An aspartate sits among isoleucines, threonines and asparagines on the β-strands of 2-C-methyl-D-erythritol 2,4-cyclodiphosphate synthase from a Marinimicrobia bacterium. This surface is the target of a 64-residue minibinder. All structures and outcomes here are computed, so experiments might tell a different story.

Target sequence: MYRIGQGIDFHQLVENVPLIIGNVTIPFHKGSEGHSDGDVLFHALTDAIFGSIGAGDLGFHFPSTSSKWKDADSTIFLKYAVKMLKDKKYKIVNTDSTIILQKPKISAYIPKIKKKISQITDCNNVSIKSTTTDYLGFVGNSMGICAISNVLICKDS

Starting binder: SREAILEAAAENLRSVERLRRASEREGGLSPEIIDLMVRSIARLLLNNGFSAEEVRDVVRRESQ

Modelled complex:
């Protein structure tokens, strides 16, 4: 049995906050604001996993209204979703993610981000691309960042 | 099976299309973001050995 899940996440970029994407700190003067570390990619991927198994979304499992998750490392969220998926006897066949931001350029960091995803998900078929909105909208004005993730899962038998 | 993967993709593409229509009607996600969601599903299929023609056909079918 095969299933696909999709997740999308947005974060505001604010001055003097670390920019963390895929558990990699990227040098920049702005970063993602949020109750956790603001890792837009891991949030989108976590939601994609929850969606693939019909388990709700990130906010259901890790409410932003709870102080327990303040400044949390988003690997915690992704690992939880992967564990739930494995407990249901699924494995991840591949992932595909698009990171949407105007600046900075992140292509040099993509190999390290892929490795971190592969380590957490036990999946070597990880695809990541980055793109811009051509200086349009809140992403193009460097006011925000977006990630879109898809996962294909199958029964682990 | 290849058929099961295509059906899972078709189901997700239908959900994206519903989101597109709602966004057009009530505001929400931009057309560019919606297109990227569709492209992400398409890449997932390409990376699982589907031809460009097979991917184009399912995307076209589910967005009509």
């Amino acid at each position: 049995m095969y299933r696909i899940g999709q997740g999308i996440d947005f974060h505001q970029l604010v001055e003097n906050v670390p920019l963390i994407i895929g558990n990699v700190t990227i040098p920049f003067h702005k970063g993602s604001e949020g109750h956790s570390d603001g890792d837009v990619l891991f949030h989108a991927l976590t939601d994609a996993i929850f969606g693939s198994i019909g388990a709700g979304d990130l906010g259901f499992h890790f409410p932003s209204t709870s102080s327990k998750w303040k400044d949390a490392d988003s690997t915690i969220f992704l690992k939880y979703a992967v564990k739930m998926l494995k407990d249901k006897k699924y494995k991840i066949v591949n992932t595909d993610s698009t990171i949407i931001l105007q600046k900075p350029k992140i292509s040099a960091y993509i190999p390290k981000i892929k490795k971190k995803i592969s380590q957490i998900t036990d999946c070597n078929n990880v695809s990541i691309k980055s793109t811009t909105t051509d200086y349009l909208g809140f992403v193009g004005n460097s006011m925000g960042i977006c990630a879109i993730s898809n996962v294909l899962i199958c029964k682990d038998s | 099976s290849r058929e099961a993967i295509l059906e899972a993709a078709a189901e997700n593409l239908r959900s994206v299309e519903r989101l597109r229509r709602a966004s057009e009607r009530e505001g929400g996600l931009s057309p560019e973001i919606i297109d990227l969601m569709v492209r992400s599903i398409a890449r997932l299929l390409l990376n699982n050995g589907f031809s460009a023609e097979e991917v184009r056909d399912v995307v076209r079918r589910e967005s009509q």

The aspartate is target D96. From the binder's second helix, R43 forms a salt bridge with it, S40 hydrogen-bonds to it and L44 rests against it. The binder's first helix lies along target Y2, R3 and I4, and a loop reaches target I8 and F10. Each mutant is built on the best design so far and compared with it.

## Mutant 1

Q: Binder S23, in the first helix, has no steady target contact, while L44 touches target I4, N94, D96 and N150. What does S23→N/L44→I do?

A: The prediction hardly moves, and the starting design stays. Binder N23 makes no steady contact either, and I44 trades target I4 for L152, apparently an even exchange between similar hydrophobic side chains.

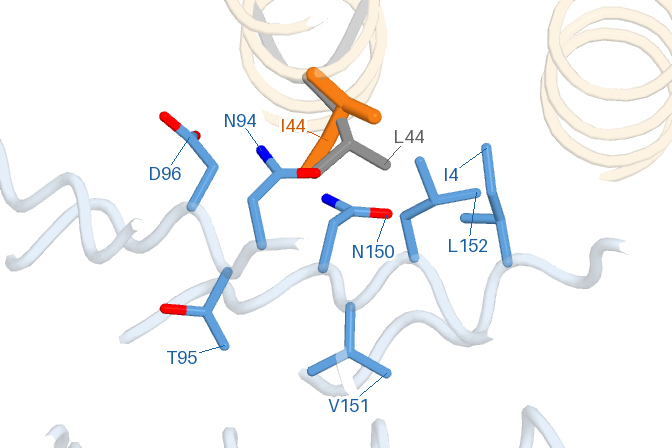
L44→I is shown with the old side chain gray, the new one orange, and target residues including I4, D96 and L152 blue. Dashes in these pictures mark polar contacts in a single prediction; some don't hold up in repeat predictions, and the text doesn't count them.

## Mutant 2

Q: Binder S1 grazes target Y2, S40 hydrogen-bonds to target D96 and N150, and L44 lies against that same pair. How does S1→R/S40→F/L44→I fare?

A: It brings a large predicted loss, with no reliable bound arrangement. Phenylalanine cannot make serine's hydrogen bonds and may crowd the strands, though its effect is not isolated.

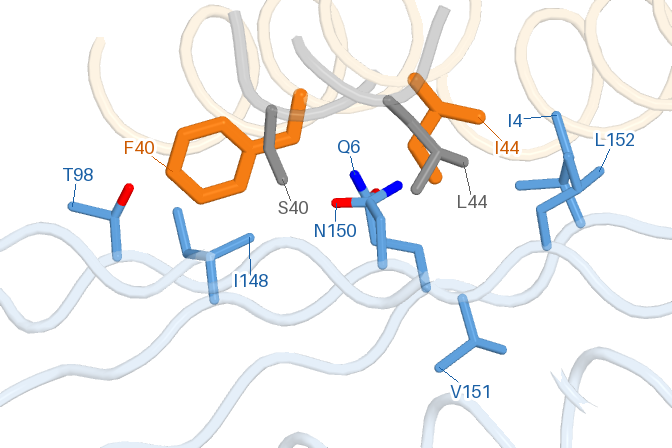
L44→I and S40→F appear near target Q6, I148, N150 and L152.

## Mutant 3

Q: Binder A4, early in the first helix, only brushes target Y2. What follows from A4→G?

A: The predicted effect is neutral, and the change is not kept. Glycine still brushes Y2, suggesting that the methyl group contributes little.

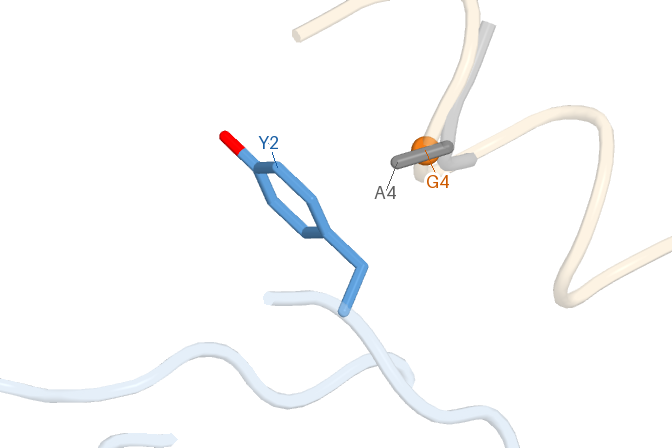
A4→G is shown beside target Y2.

## Mutant 4

Q: Binder L29, in the loop, leans on target I8 and F10, and S40 bonds to target D96 and N150. What about L29→M/S40→Y?

A: The predicted effect is strongly negative, and the binder cannot be placed with confidence. Both aromatic replacements of S40 accompany large losses, hinting that this position needs a small side chain.

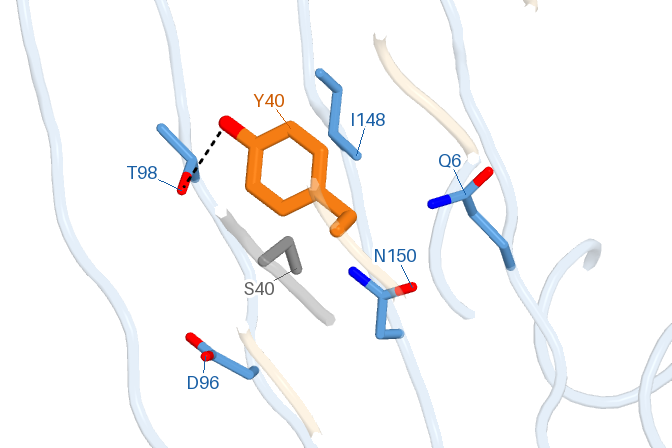
S40→Y is shown with target Q6, D96, T98, I148 and N150.

## Mutant 5

Q: Binder A4 skims target Y2, R43 pairs with target D96 and hydrogen-bonds to T98, and L44 covers the patch around target N94. How does A4→W/R43→L/L44→S compare?

A: A large loss is predicted, with no dependable pose. Removing a salt bridge and hydrophobic packing together is a plausible cause, but the bulky tryptophan could also contribute.

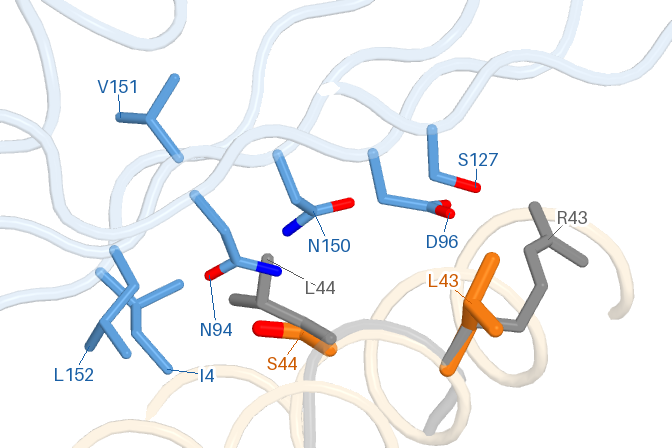
L44→S and R43→L are laid onto the earlier design's pose near target N94, D96 and N150.

## Mutant 6

Q: In the second helix, binder L36 contacts target I100 and T131, and L44 contacts target I4, N94, D96 and N150. What comes of L36→Q/L44→I?

A: A predicted gain makes this the best design so far. Binder Q36 keeps target I100, I44 meets target D96, N150 and L152, and S40 adds a hydrogen bond to the target's D96 backbone. Glutamine may suit the partly polar surroundings, but neither change is tested alone.

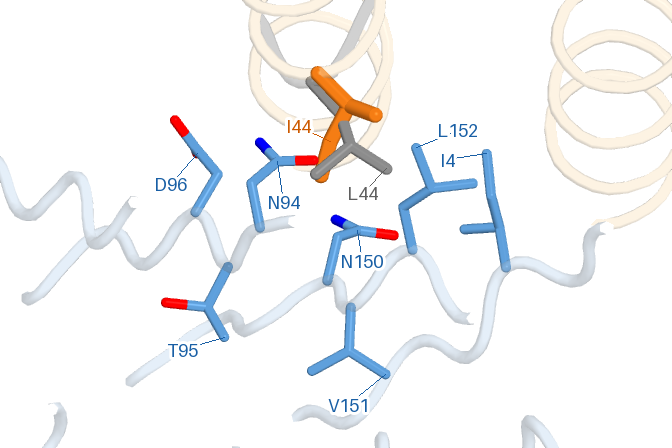
L44→I appears among target I4, N94, D96, N150 and L152.

## Mutant 7

Q: Binder A4 grazes target Y2, L29 meets target I8 and F10, and Q36 touches target I100. Where does A4→M/L29→I/Q36→E lead?

A: The prediction is about level, so none is kept. Binder M4 packs against Y2, and E36 hydrogen-bonds to target T98 and touches I148. However, I29 only skims F10, and S40 loses its bond to the target backbone. These shifts may cancel.

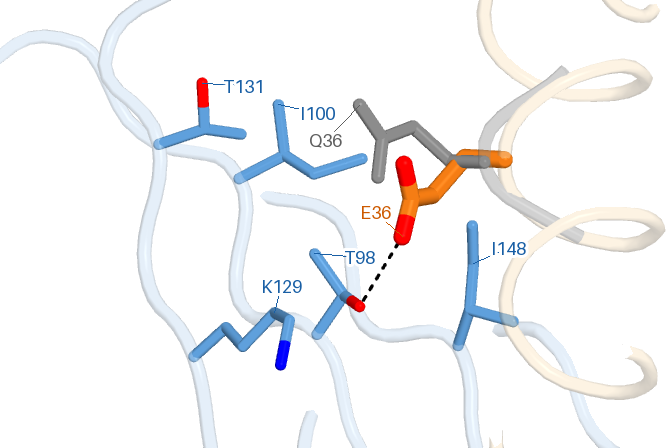
Q36→E is shown with target T98, I100, K129, T131 and I148.

## Mutant 8

Q: Along the second helix, binder Q36 touches target I100, I44 sits against target D96, N150 and L152, and N47 hydrogen-bonds to target S127. What does Q36→L/I44→F/N47→H do?

A: The result is a large predicted loss, without a trustworthy pose. Leucine merely restores the starting residue, so suspicion falls on the new rings, especially a phenylalanine that may not fit at 44.

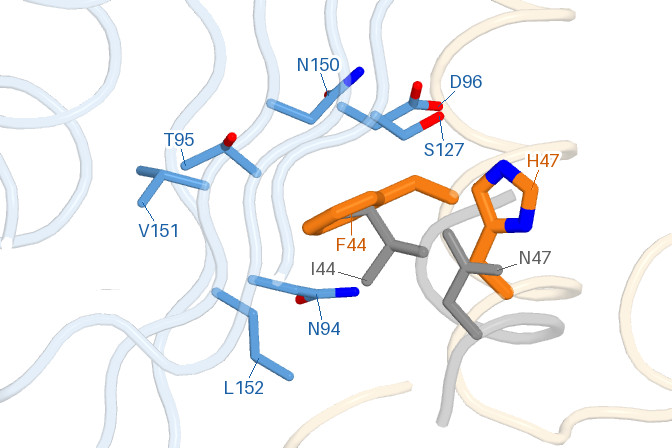
I44→F and N47→H appear near target N94, D96, S127 and L152.

## Mutant 9

Q: Binder Q36 contacts target I100, I41 lightly touches target Q6 and N150, and R43 bridges to target D96. How does Q36→M/I41→L/R43→E fare?

A: The predicted effect is negative. Binder M36 reaches target I100 and T131, and L41 settles against target I4, Q6 and N150. Yet E43 loses the salt bridge and the bond to target T98, and puts a negative charge beside D96. That probably outweighs the added packing.

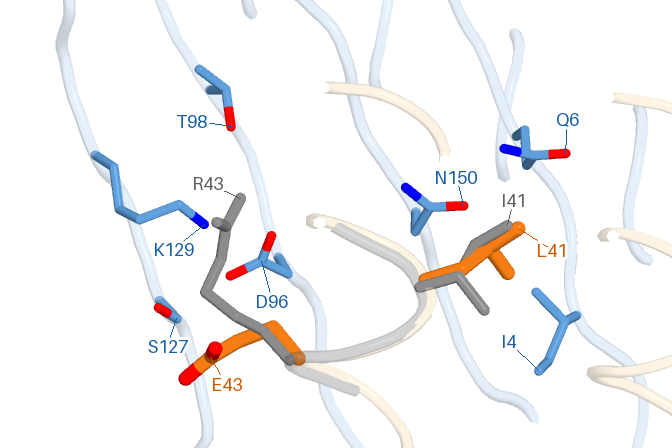
R43→E and I41→L are shown with target I4, Q6, D96, T98 and K129.

## Mutant 10

Q: Binder A22, in the first helix, makes no lasting contact with the target. What happens with A22→E?

A: The predicted effect is positive, and the change is carried forward. E22 makes no lasting contact either, and binder S40 loses its bond to the target's D96 backbone. The contacts do not explain this gain.

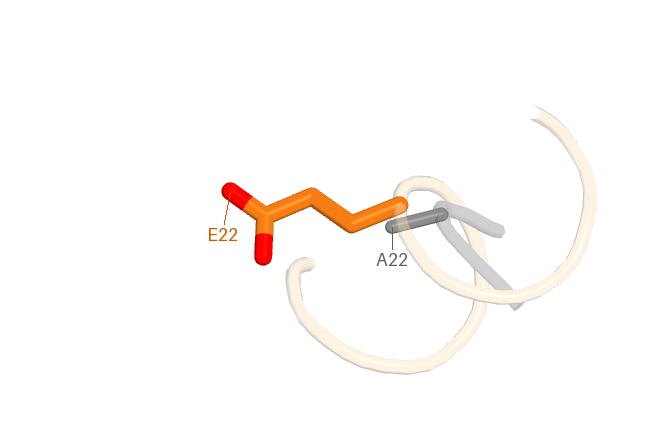
A22→E is shown with no target residue close enough to draw.

## Mutant 11

Q: Binder N47 hydrogen-bonds to target S127. What does N47→H do alone?

A: Neither gain nor loss is predicted, so asparagine stays. Histidine only brushes target N94, D96 and S127, which suggests the hydrogen bond is dispensable.

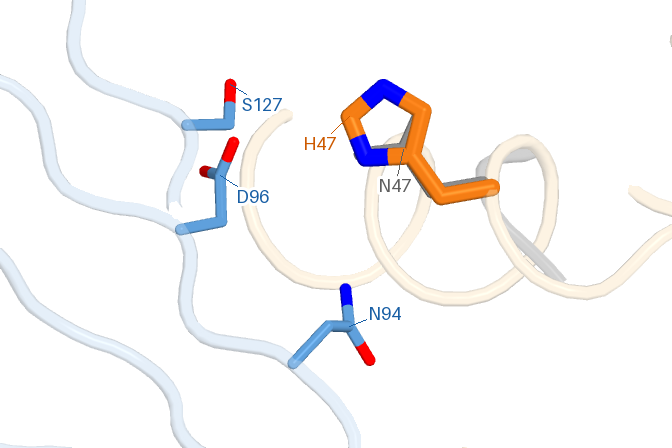
N47→H appears beside target N94, D96 and S127.

## Mutant 12

Q: Binder A8, in the first helix, rests on target R3 and I4, I44 on target N94, D96, N150 and L152, and N47 bonds to target S127. What about A8→R/I44→H/N47→Y?

A: The predicted loss is large, and no convincing pose emerges. Arginine may crowd position 8, and histidine may fit poorly at 44, but the three changes cannot be separated.

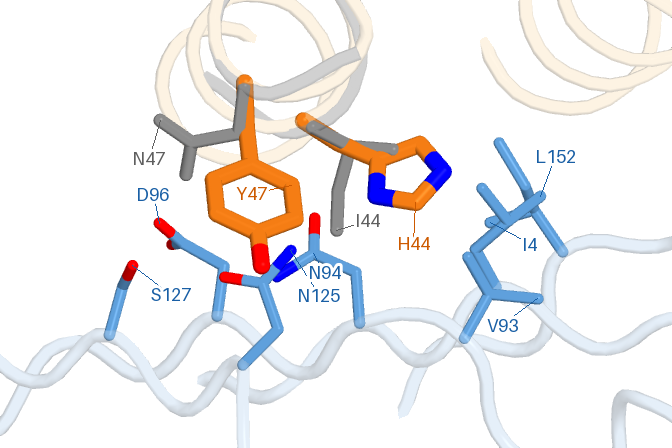
I44→H and N47→Y are laid onto the earlier design's pose near target N94, D96, S127 and L152.

## Mutant 13

Q: Binder A4 now rests against target Y2, and N12 touches target I4 and hydrogen-bonds to its backbone. Binder I33, in the second helix, skims target I8, F10, I100, C146 and I148. How does A4→I/N12→I/I33→Y compare?

A: Its predicted effect is strongly negative, leaving the binder's placement uncertain. Tyrosine may be too large for that hydrophobic patch, or the β-branched isoleucines may unsettle the first helix.

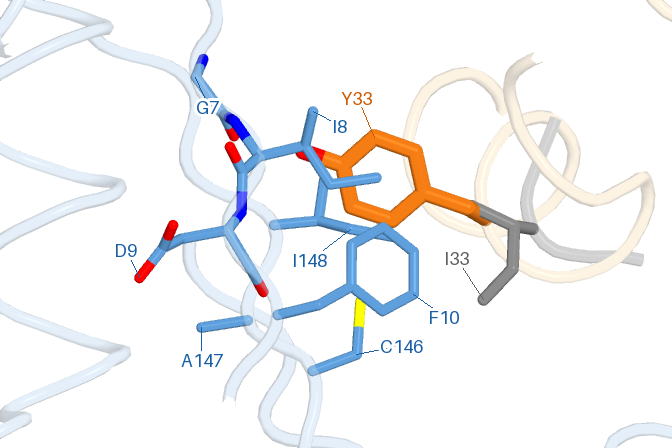
I33→Y is laid onto the earlier design's pose near target I8, F10, C146 and I148.

## Mutant 14

Q: Binder S30, in the loop, has no steady partner on the target. What follows from S30→D?

A: The prediction is essentially unchanged, and serine stays. Aspartate grazes target L136 and G137 while binder L29 loses its packing against target I8, perhaps an even trade.

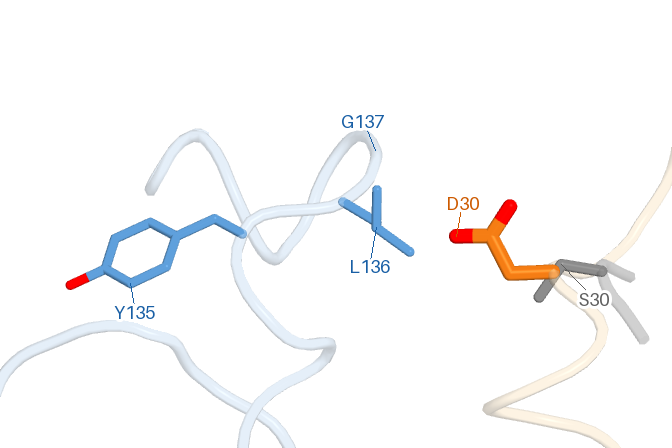
S30→D is shown with target Y135, L136 and G137.

## Mutant 15

Q: Binder A4 contacts target Y2, N12 touches target I4 and bonds to its backbone, and N47 bonds to target S127. What comes of A4→G/N12→A/N47→H?

A: The predicted gain is large, and all three are kept. Binder A12 still meets I4, G4 and H47 make only light contact, and the S1 backbone gains a hydrogen bond to target Y2. Binder A8 lets go of target I4, and M37 of target Q6.

Since A4→G and N47→H are each neutral alone, N12→A is the likeliest contributor, though it is not isolated. Alanine is small and favors helices, so it may seat the first helix better than asparagine or isoleucine.

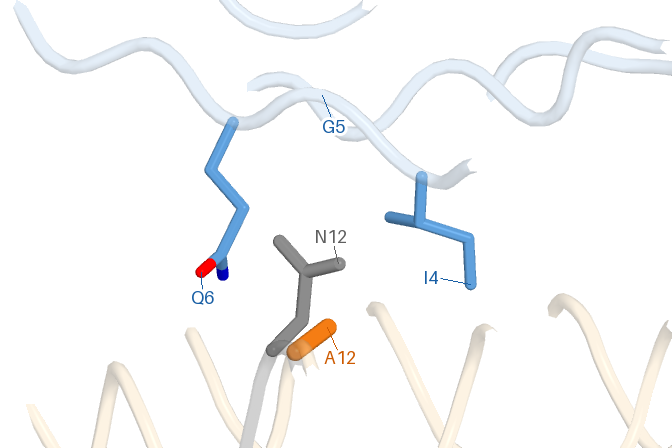
N12→A appears beside target I4, G5 and Q6.

## Mutant 16

Q: Binder H47 lightly touches target N94, D96 and S127. What does H47→T do?

A: The predicted effect is neutral, so histidine remains. Threonine just reaches target N94 and N125, consistent with a tolerant position at the edge of the interface.

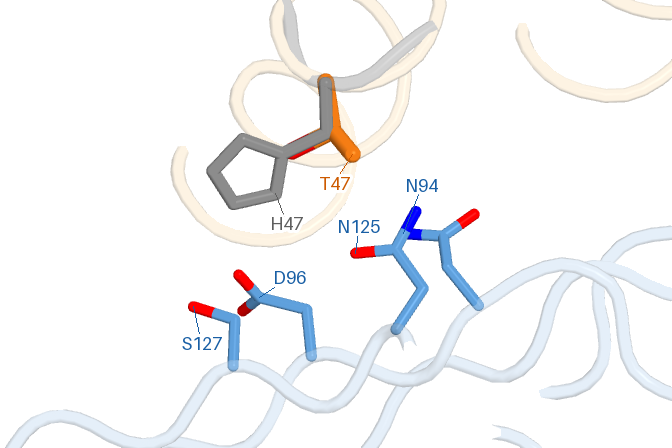
H47→T is shown with target N94, D96, N125 and S127.

## What the predictions favor

Mutant 15 is the overall best. It carries A4→G/N12→A/A22→E/L36→Q/L44→I/N47→H, with a large predicted gain over the start and a confidently modelled interface.

Final binder: SREGILEAAAEALRSVERLRRESEREGGLSPEIIDQMVRSIARILLHNGFSAEEVRDVVRRESQ

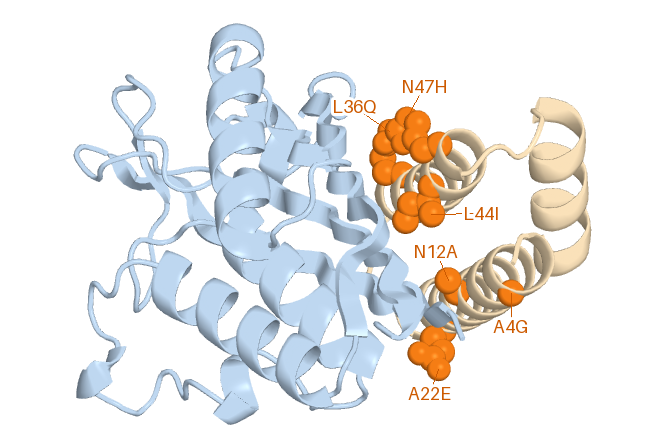
The final complex shows the target pale blue, the binder pale orange, and side chains that differ from the start as orange spheres.

The predictions favor a second helix organized around target D96: a small hydrogen-bonding serine at binder position 40, a positive arginine at 43, and leucine or isoleucine at 44. Binder N48 adds a hydrogen bond to target N94. Hydrophobic contacts flank this center, with binder M37 on target I148, L29 on target I8 and F10, and I5 on target Y2 and L152.

On the first helix, the favored design sets small alanines at 8 and 12 against the target strand from Y2 to I4. Binder positions 4 and 47 tolerate several side chains, 36 accepts a polar one, and glutamate at 22 helps for reasons the contacts leave open.

The predictions caution against aromatic rings at binder positions 33, 40 and 44, larger side chains at 8 and 12, serine at 44, and removing or reversing the charge at 43. Each of those warnings rests on mutants with several changes at once.